The target is a HicB family antitoxin from Fusobacterium necrophorum, part of a type II toxin-antitoxin system. Its binding site combines strands bearing the aromatic residues Y18, F20 and F28, loops carrying P22 and P25, and a helical stretch containing Y67 and N70. The acidic residues E11, E13 and D74 add negative charge.

Target sequence: MKIIKQIVVFEKENNGYYVFLPEYPDIFTGGGPSKEDARYMIKDRLCCEVFWNQKFPLVTNKTIDDYKNNISKDCFIEEICFYYDIFVKKHWK

The binder was a nanobody, numbered here sequentially along its chain and not by an antibody scheme.

Starting design: QVQLQESGGGLVQAGSSLRLACAATGSTFNIKSIGWYRQAPGKQRGMVAIIIGRGFLVYADSVKGRFTISRDNAKNTVYLQMNSLKPEDTATYYCHAIKAYSSYYGGTYTDYWGQGTQVTVSS

At the outset, the binder's CDR2 lay against the target's F20 and its surroundings, CDR1 reached E13 and Y18, and CDR3 touched F28 and G30. Each trial changed the incumbent, the best binder so far, and was compared with it. All structures and binding outcomes described here were computed, not measured.

## Trial 1: R54M

In CDR2, R54 formed a salt bridge with the target's D74, hydrogen-bonded to the backbone of K12, and held E11 through packing and its own backbone hydrogen bond. With R54M, predicted affinity was lower. Methionine preserved the E11 contacts but lost those to K12 and D74, suggesting that arginine's charged tip mattered as well as its long stem.

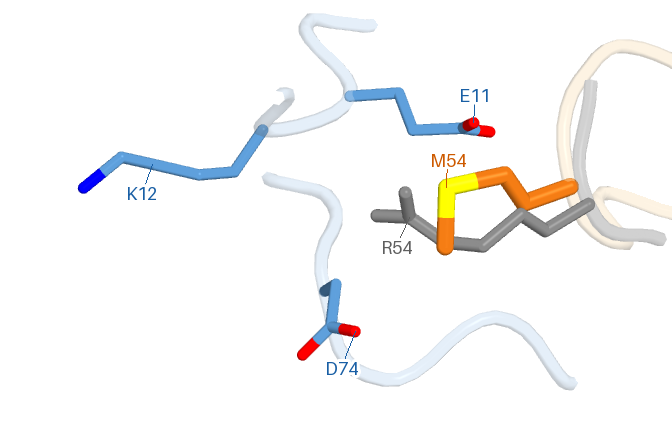
R54M beside the target's E11, K12 and D74, with the old side chain gray, the new one orange and target residues blue. Dashes in these pictures mark polar contacts in a single prediction; the discussion ignores those that don't recur across predictions.

## Trial 2: I52V, G106L, Y109Q

I52V shortened a CDR2 side chain resting on the target's Y18, F20 and P25. In CDR3, G106L replaced a glycine that grazed target M41, and Y109Q removed a ring lying against target F28. The variant came out behind in the prediction and could not be placed reliably. Reduced hydrophobic packing was a possible cause, but no single change could be blamed.

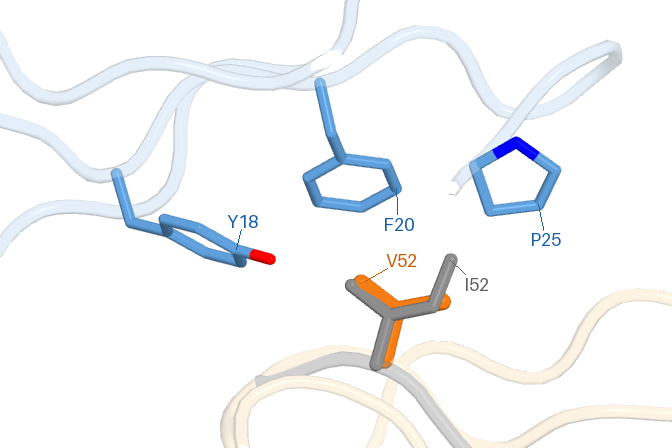
I52V with the target's Y18, F20 and P25.

## Trial 3: R54P

R54P put proline in place of the arginine engaging the target's E11, K12 and D74. This design was predicted to bind far worse, and its position on the target was uncertain. Proline lacks both the charge and a backbone NH, and it restricts loop shape, which may explain why it cost more than methionine.

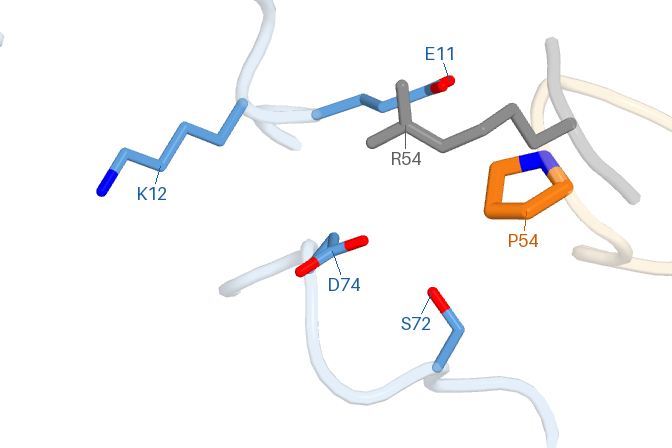
R54P with the target's E11, K12, S72 and D74.

## Trial 4: G53V, R54Y

G53V added a branched side chain where glycine brushed the target's E11 and Y18, while R54Y replaced the partner of target D74. Predicted affinity fell sharply, and no dependable binding geometry emerged. Tyrosine cannot form a salt bridge, and valine may have crowded the loop.

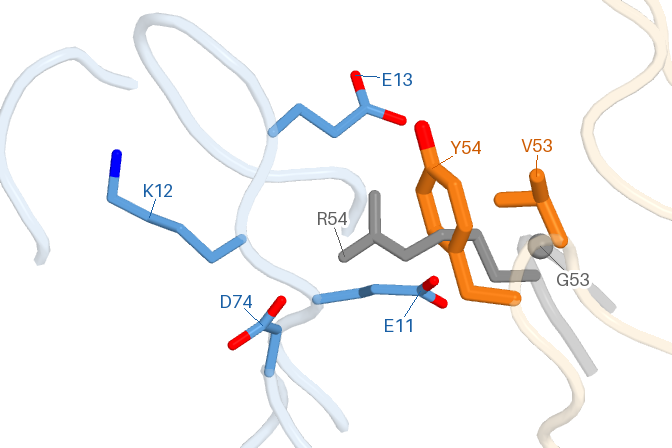
R54Y and G53V with the target's E11, K12, E13 and D74.

## Trial 5: G55S, L57P

G55S altered a CDR2 glycine with no consistent target contact, and L57P replaced a leucine whose backbone hydrogen-bonded to the target's N70. The modelled interface improved, and this pair entered the incumbent.

S55 lightly touched the target's E11 and S72, and P57 packed against N70 in place of the hydrogen bond. Binder F56 gained target I71, and binder Y105 reached N15 and G16, although binder I52 left Y18. Both changes limit backbone freedom, so they may have helped hold CDR2 in a binding shape; neither was tested alone.

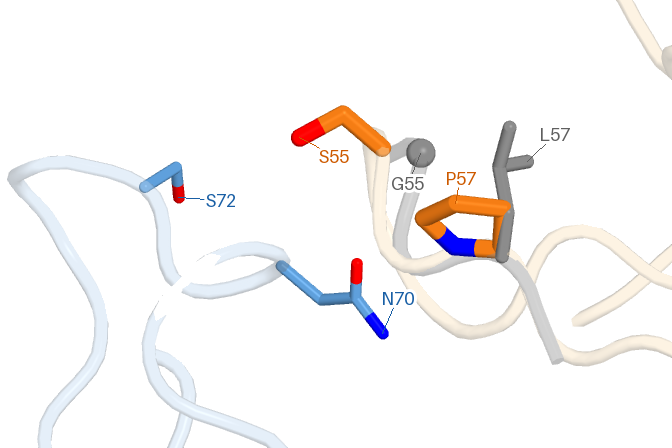
L57P and G55S with the target's N70 and S72.

## Trial 6: R54E, F56Y, Y109V

R54E reversed a charge now paired with both E11 and D74 of the target. F56Y added a hydroxyl to a ring nestled among target V9, F20, P22, Y67, N70 and I71. Y109V removed a tyrosine that packed on target Y18 and F28 and hydrogen-bonded to the G30 backbone. Together they were predicted to destabilize the complex severely, leaving no credible arrangement. Repulsion between acids was a plausible contributor, though the other changes could also have hurt.

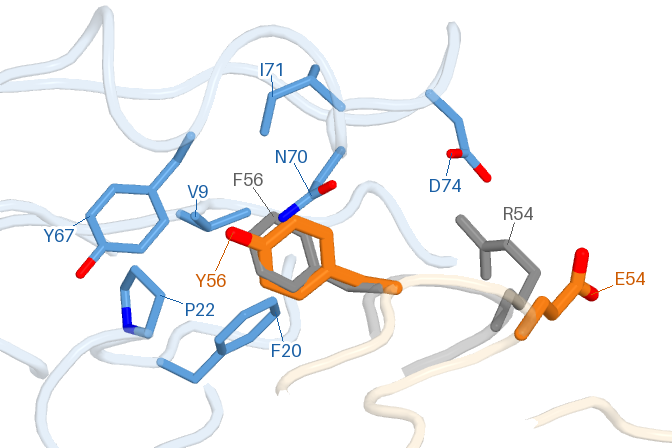
F56Y and R54E laid onto the earlier design's pose, with the target's V9, F20, P22, Y67, N70, I71 and D74.

## Trial 7: G106P

G106 in CDR3 made only glancing contact with the target's G30 and G31. G106P came out ahead in the prediction and was carried forward. The proline had no persistent target contact, so direct interactions did not explain the gain. It may have stiffened CDR3 in a suitable conformation, lowering the cost of ordering the loop on binding.

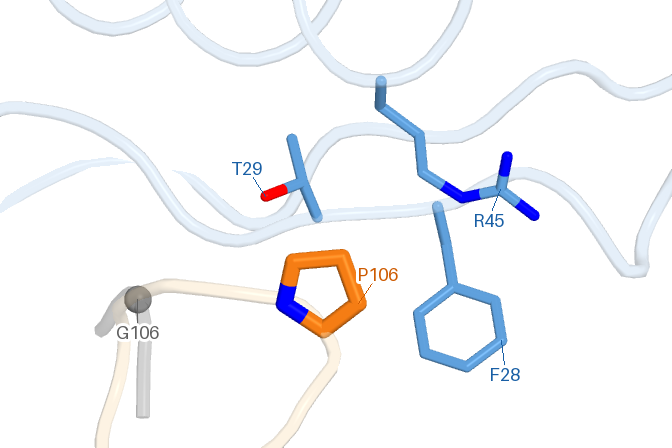
G106P near the target's F28, T29 and R45, with the old binder laid onto the new pose.

## Trial 8: R54K, Y104D, Y109S

R54K exchanged the arginine bridging target E11 and D74 for another cation. Y104D changed a CDR3 residue then without stable contact, and Y109S removed the ring touching target Y18, F28 and G30. The modelled interface deteriorated.

Lysine kept the packing and backbone bond to E11, but neither the salt bridges nor the K12 bond. D104 stayed unengaged, and S109 retained only F28. New contacts from binder P57 to N70 and P106 to T29 did not compensate. Arginine's broad guanidinium group may reach several partners in a way lysine cannot, though the tyrosine losses confounded the comparison.

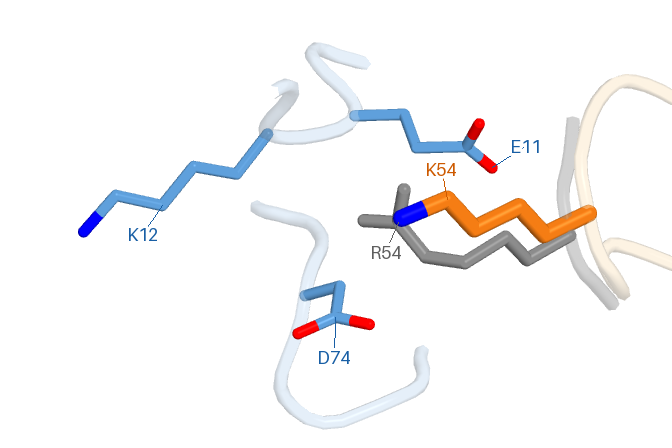
R54K with the target's E11, K12 and D74.

## Trial 9: R54Y, S55N, F56H

Three consecutive CDR2 residues changed: R54Y at the target's acidic patch, S55N where serine skimmed target S72, and F56H in the pocket around target F20. The prediction put this variant far behind, without a trustworthy pose. Losing the salt bridges while placing a more polar ring in a largely hydrophobic pocket probably weakened adjacent anchors together.

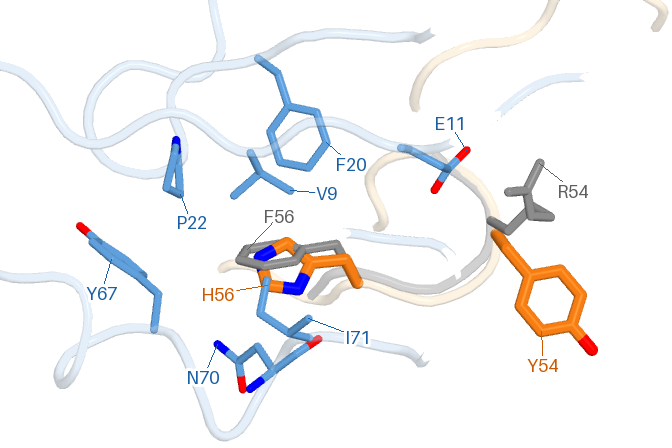
F56H and R54Y laid onto the earlier design's pose, with the target's V9, E11, F20, P22, Y67, N70 and I71.

## Trial 10: I52T, G53Q, F56A

I52T made a contact with the target's F20 more polar, G53Q enlarged the glycine beside target E11 and Y18, and F56A cut the pocket-filling ring to a methyl group. Predicted affinity was much lower, and the binder found no well-defined placement. An emptied pocket offered a likely explanation, although arginine's survival at position 54 was the only clear lesson: it was not sufficient by itself.

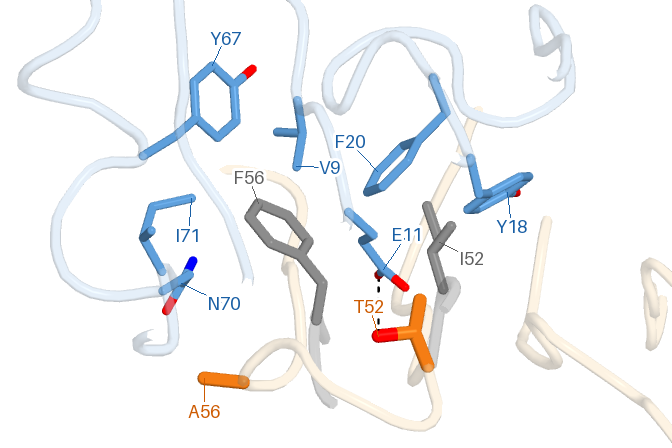
F56A and I52T with the target's V9, E11, Y18, F20, Y67, N70 and I71.

## Trial 11: S33A, S103D, T108G

S33A in CDR1, and S103D and T108G in CDR3, all replaced residues lacking steady target contacts. The combination was predicted to stabilize the complex and became the incumbent.

The binder shifted, and D103 formed a backbone-to-backbone hydrogen bond with target G30, while A33 and G108 remained unengaged. Binder K32 gave up its E13 salt bridge and gained F28, I98 gained P25, and P57 hydrogen-bonded to N70. Binder Y109 left Y18 and G30 and now engaged D26 alongside F28. The benefit may have come from this overall reseating, and could not be assigned to one change.

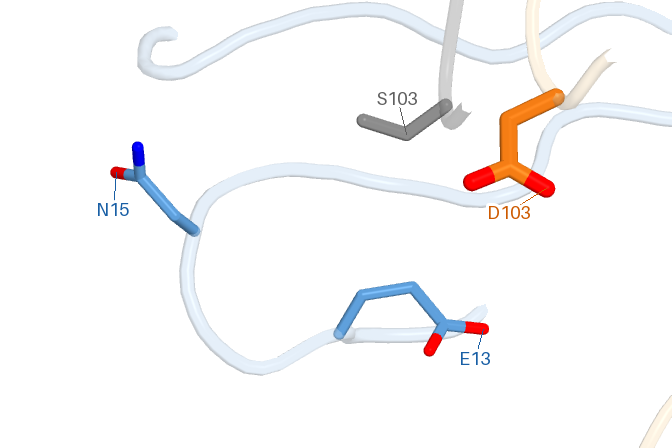
S103D with the target's E13 and N15.

## Trial 12: P57T, I98K, Y104H

P57T replaced the proline against the target's N70. In CDR3, I98K put a charge where isoleucine met target P25, D26 and F28, and Y104H shrank a ring now resting on target G30 and G31. The modelled interface deteriorated markedly.

K98 gained a salt bridge with D26 and kept F28, but lost P25. T57 held only the hydrogen bond to N70, H104 made faint contacts, and binder K32 lost F28. The new ion pair apparently could not repay so much lost packing.

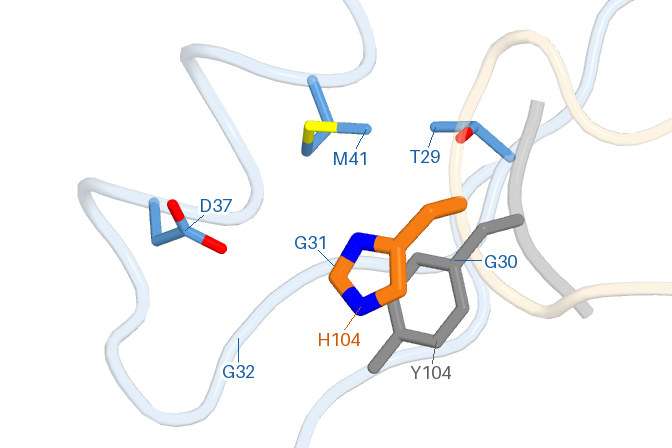
Y104H with the target's T29, G30, G31, G32, D37 and M41.

## Trial 13: G53E, Y109F

G53E introduced an acid where glycine grazed the target's E11 and Y18. Y109F removed the hydroxyl from a tyrosine that hydrogen-bonded to target D26 and packed on D26 and F28. The design was predicted to bind much worse.

In a shifted pose, E53 sat close to the like-charged E11, and binder R54 lost its backbone bond to that residue. F109 lay on Y18, F28 and G30, while binder Y37 took up D26 and K32 regained E13. Charge repulsion seemed a likely cause, but the missing hydroxyl could also have contributed.

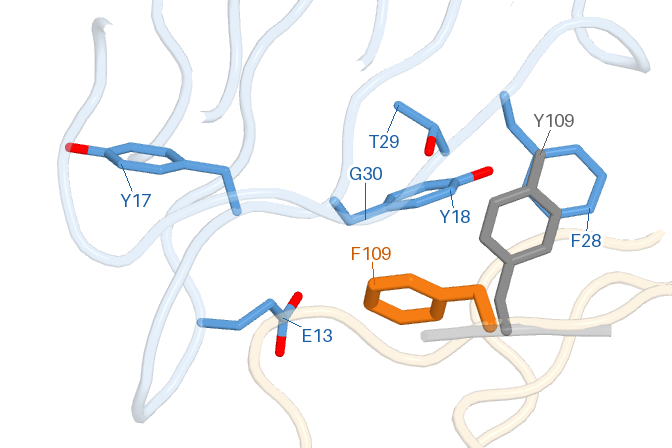
Y109F with the target's E13, Y17, Y18, F28, T29 and G30, the old binder laid onto the new pose.

## Trial 14: P57H

P57 both packed against the target's N70 and hydrogen-bonded to it through the backbone. P57H lowered predicted affinity. Histidine kept the bond but not the packing, as threonine had, suggesting that proline's compact ring, and perhaps its rigidity, suited this spot.

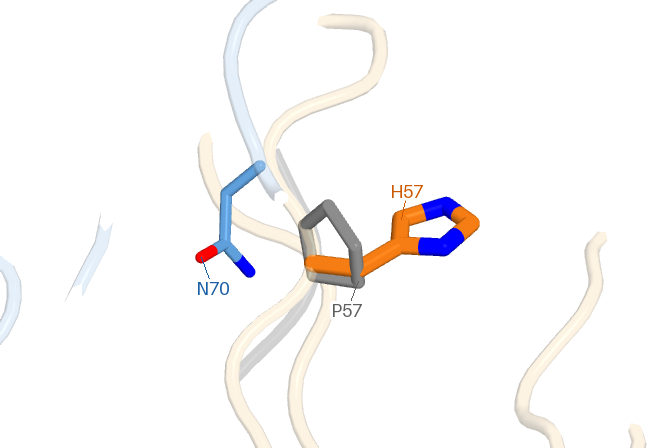
P57H beside the target's N70.

## Trial 15: V58K

V58, in CDR2, rested against the target's P22. V58K came out far behind in the prediction, with no reliable model of the complex. A long, charged side chain was probably a poor substitute at this small hydrophobic contact, even with the target's acidic E23 nearby.

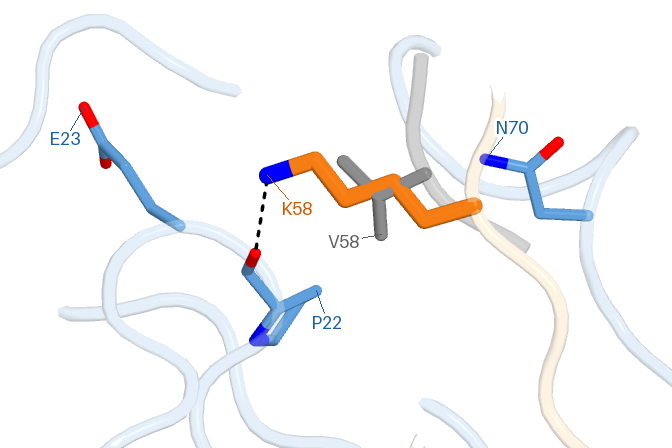
V58K with the target's P22, E23 and N70.

## Trial 16: I52F, R54L, I98L

I52F enlarged a residue fitted against the target's F20, P22 and P25. R54L removed the charge facing target E11 and D74, and I98L moved a branch point beside target P25, D26 and F28. A large drop in predicted affinity followed, and the binding mode was unresolved. The lost salt bridges probably contributed, and phenylalanine may have been too bulky.

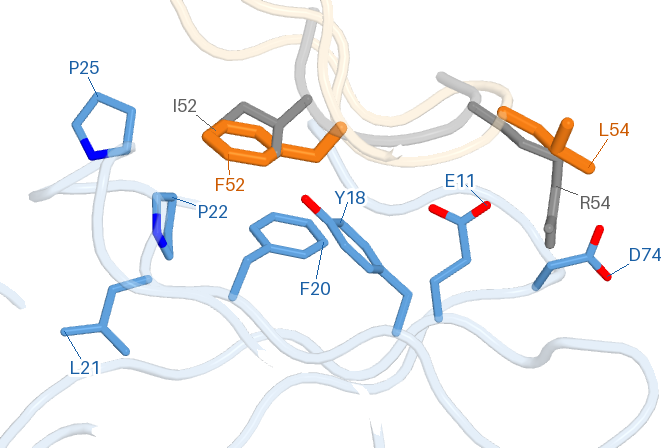
I52F and R54L with the target's E11, Y18, F20, L21, P22, P25 and D74.

## Trial 17: D103E

D103E lengthened an acid whose backbone hydrogen-bonded to that of the target's G30. Predicted affinity was essentially unchanged, and the incumbent stayed. E103 had no steady contact, binder Y104 lost G30, and binder Y105 lost its bond to T29 and its packing on C48. The contacts did not explain the tie, though it hinted that these particular interactions were dispensable.

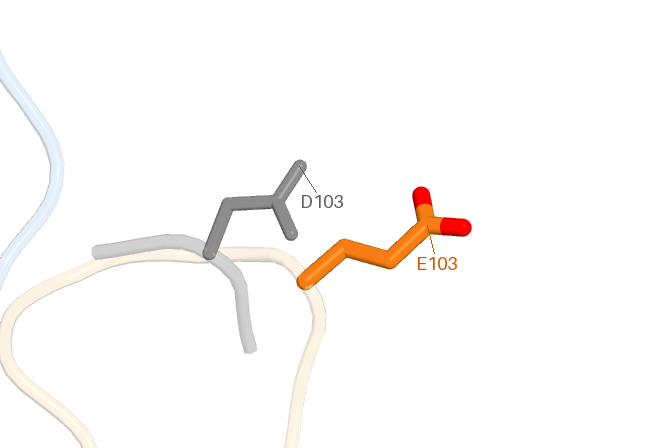
D103E, with no target residue close enough to be drawn.

## Trial 18: K32T, Y104F

K32T shortened a CDR1 lysine lying against the target's Y18 and F28, and Y104F removed the hydroxyl from the ring on target G30 and G31. The pair was predicted to destabilize the complex greatly, and no convincing pose remained. Threonine may have been too short to reach both aromatic rings, but the two effects were not separated.

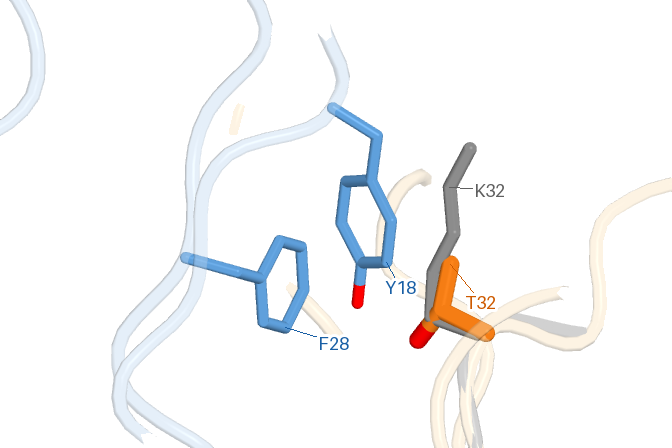
K32T laid onto the earlier design's pose, with the target's Y18 and F28.

## The final design

The best design was that of trial 11, carrying S33A, G55S, L57P, S103D, G106P and T108G. It was predicted to bind far better than the starting nanobody, with a confidently modelled interface.

Final sequence: QVQLQESGGGLVQAGSSLRLACAATGSTFNIKAIGWYRQAPGKQRGMVAIIIGRSFPVYADSVKGRFTISRDNAKNTVYLQMNSLKPEDTATYYCHAIKAYSDYYPGGYTDYWGQGTQVTVSS

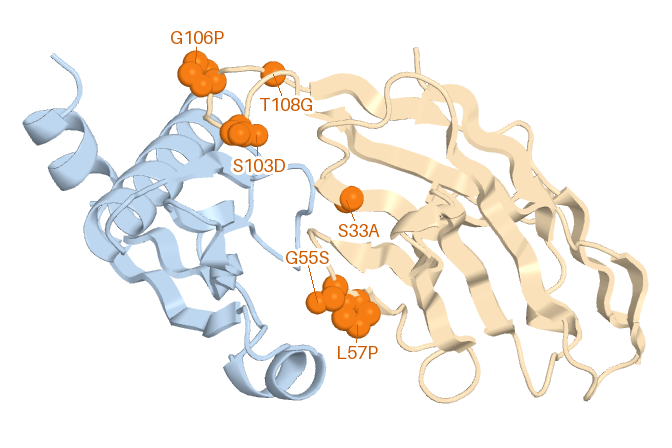
The whole final complex, with the target pale blue, the binder pale orange and side chains that differ from the start as orange spheres.

## What this target wants

The predictions favored a CDR2 that paired charge with hydrophobic fit. Arginine at binder position 54 served the target's E11, K12 and D74, and every variant replacing it fell behind. Phenylalanine at 56 filled the pocket around target F20, while aliphatic residues at 50, 52 and 58 covered target P22 and P25. Proline suited 57, against target N70. The evidence for 54, 57 and 58 included single changes; that for 52 and 56 came only from combinations, and 50 was untested.

Around the target's F28, the favored design offered a long lysine at 32, isoleucine at 98 and tyrosine at 109, with tyrosines at 104 and 105 extending toward target G31 and R45. Proline at 106 helped without steady contact, and either acid served at 103.

The predictions argued against stripping the charge from 54 or adding one at 58. Less conclusively, they disfavored side chains at 53, acids near the target's E11 and D74, polar or small residues at 56, and trading established packing for a new salt bridge.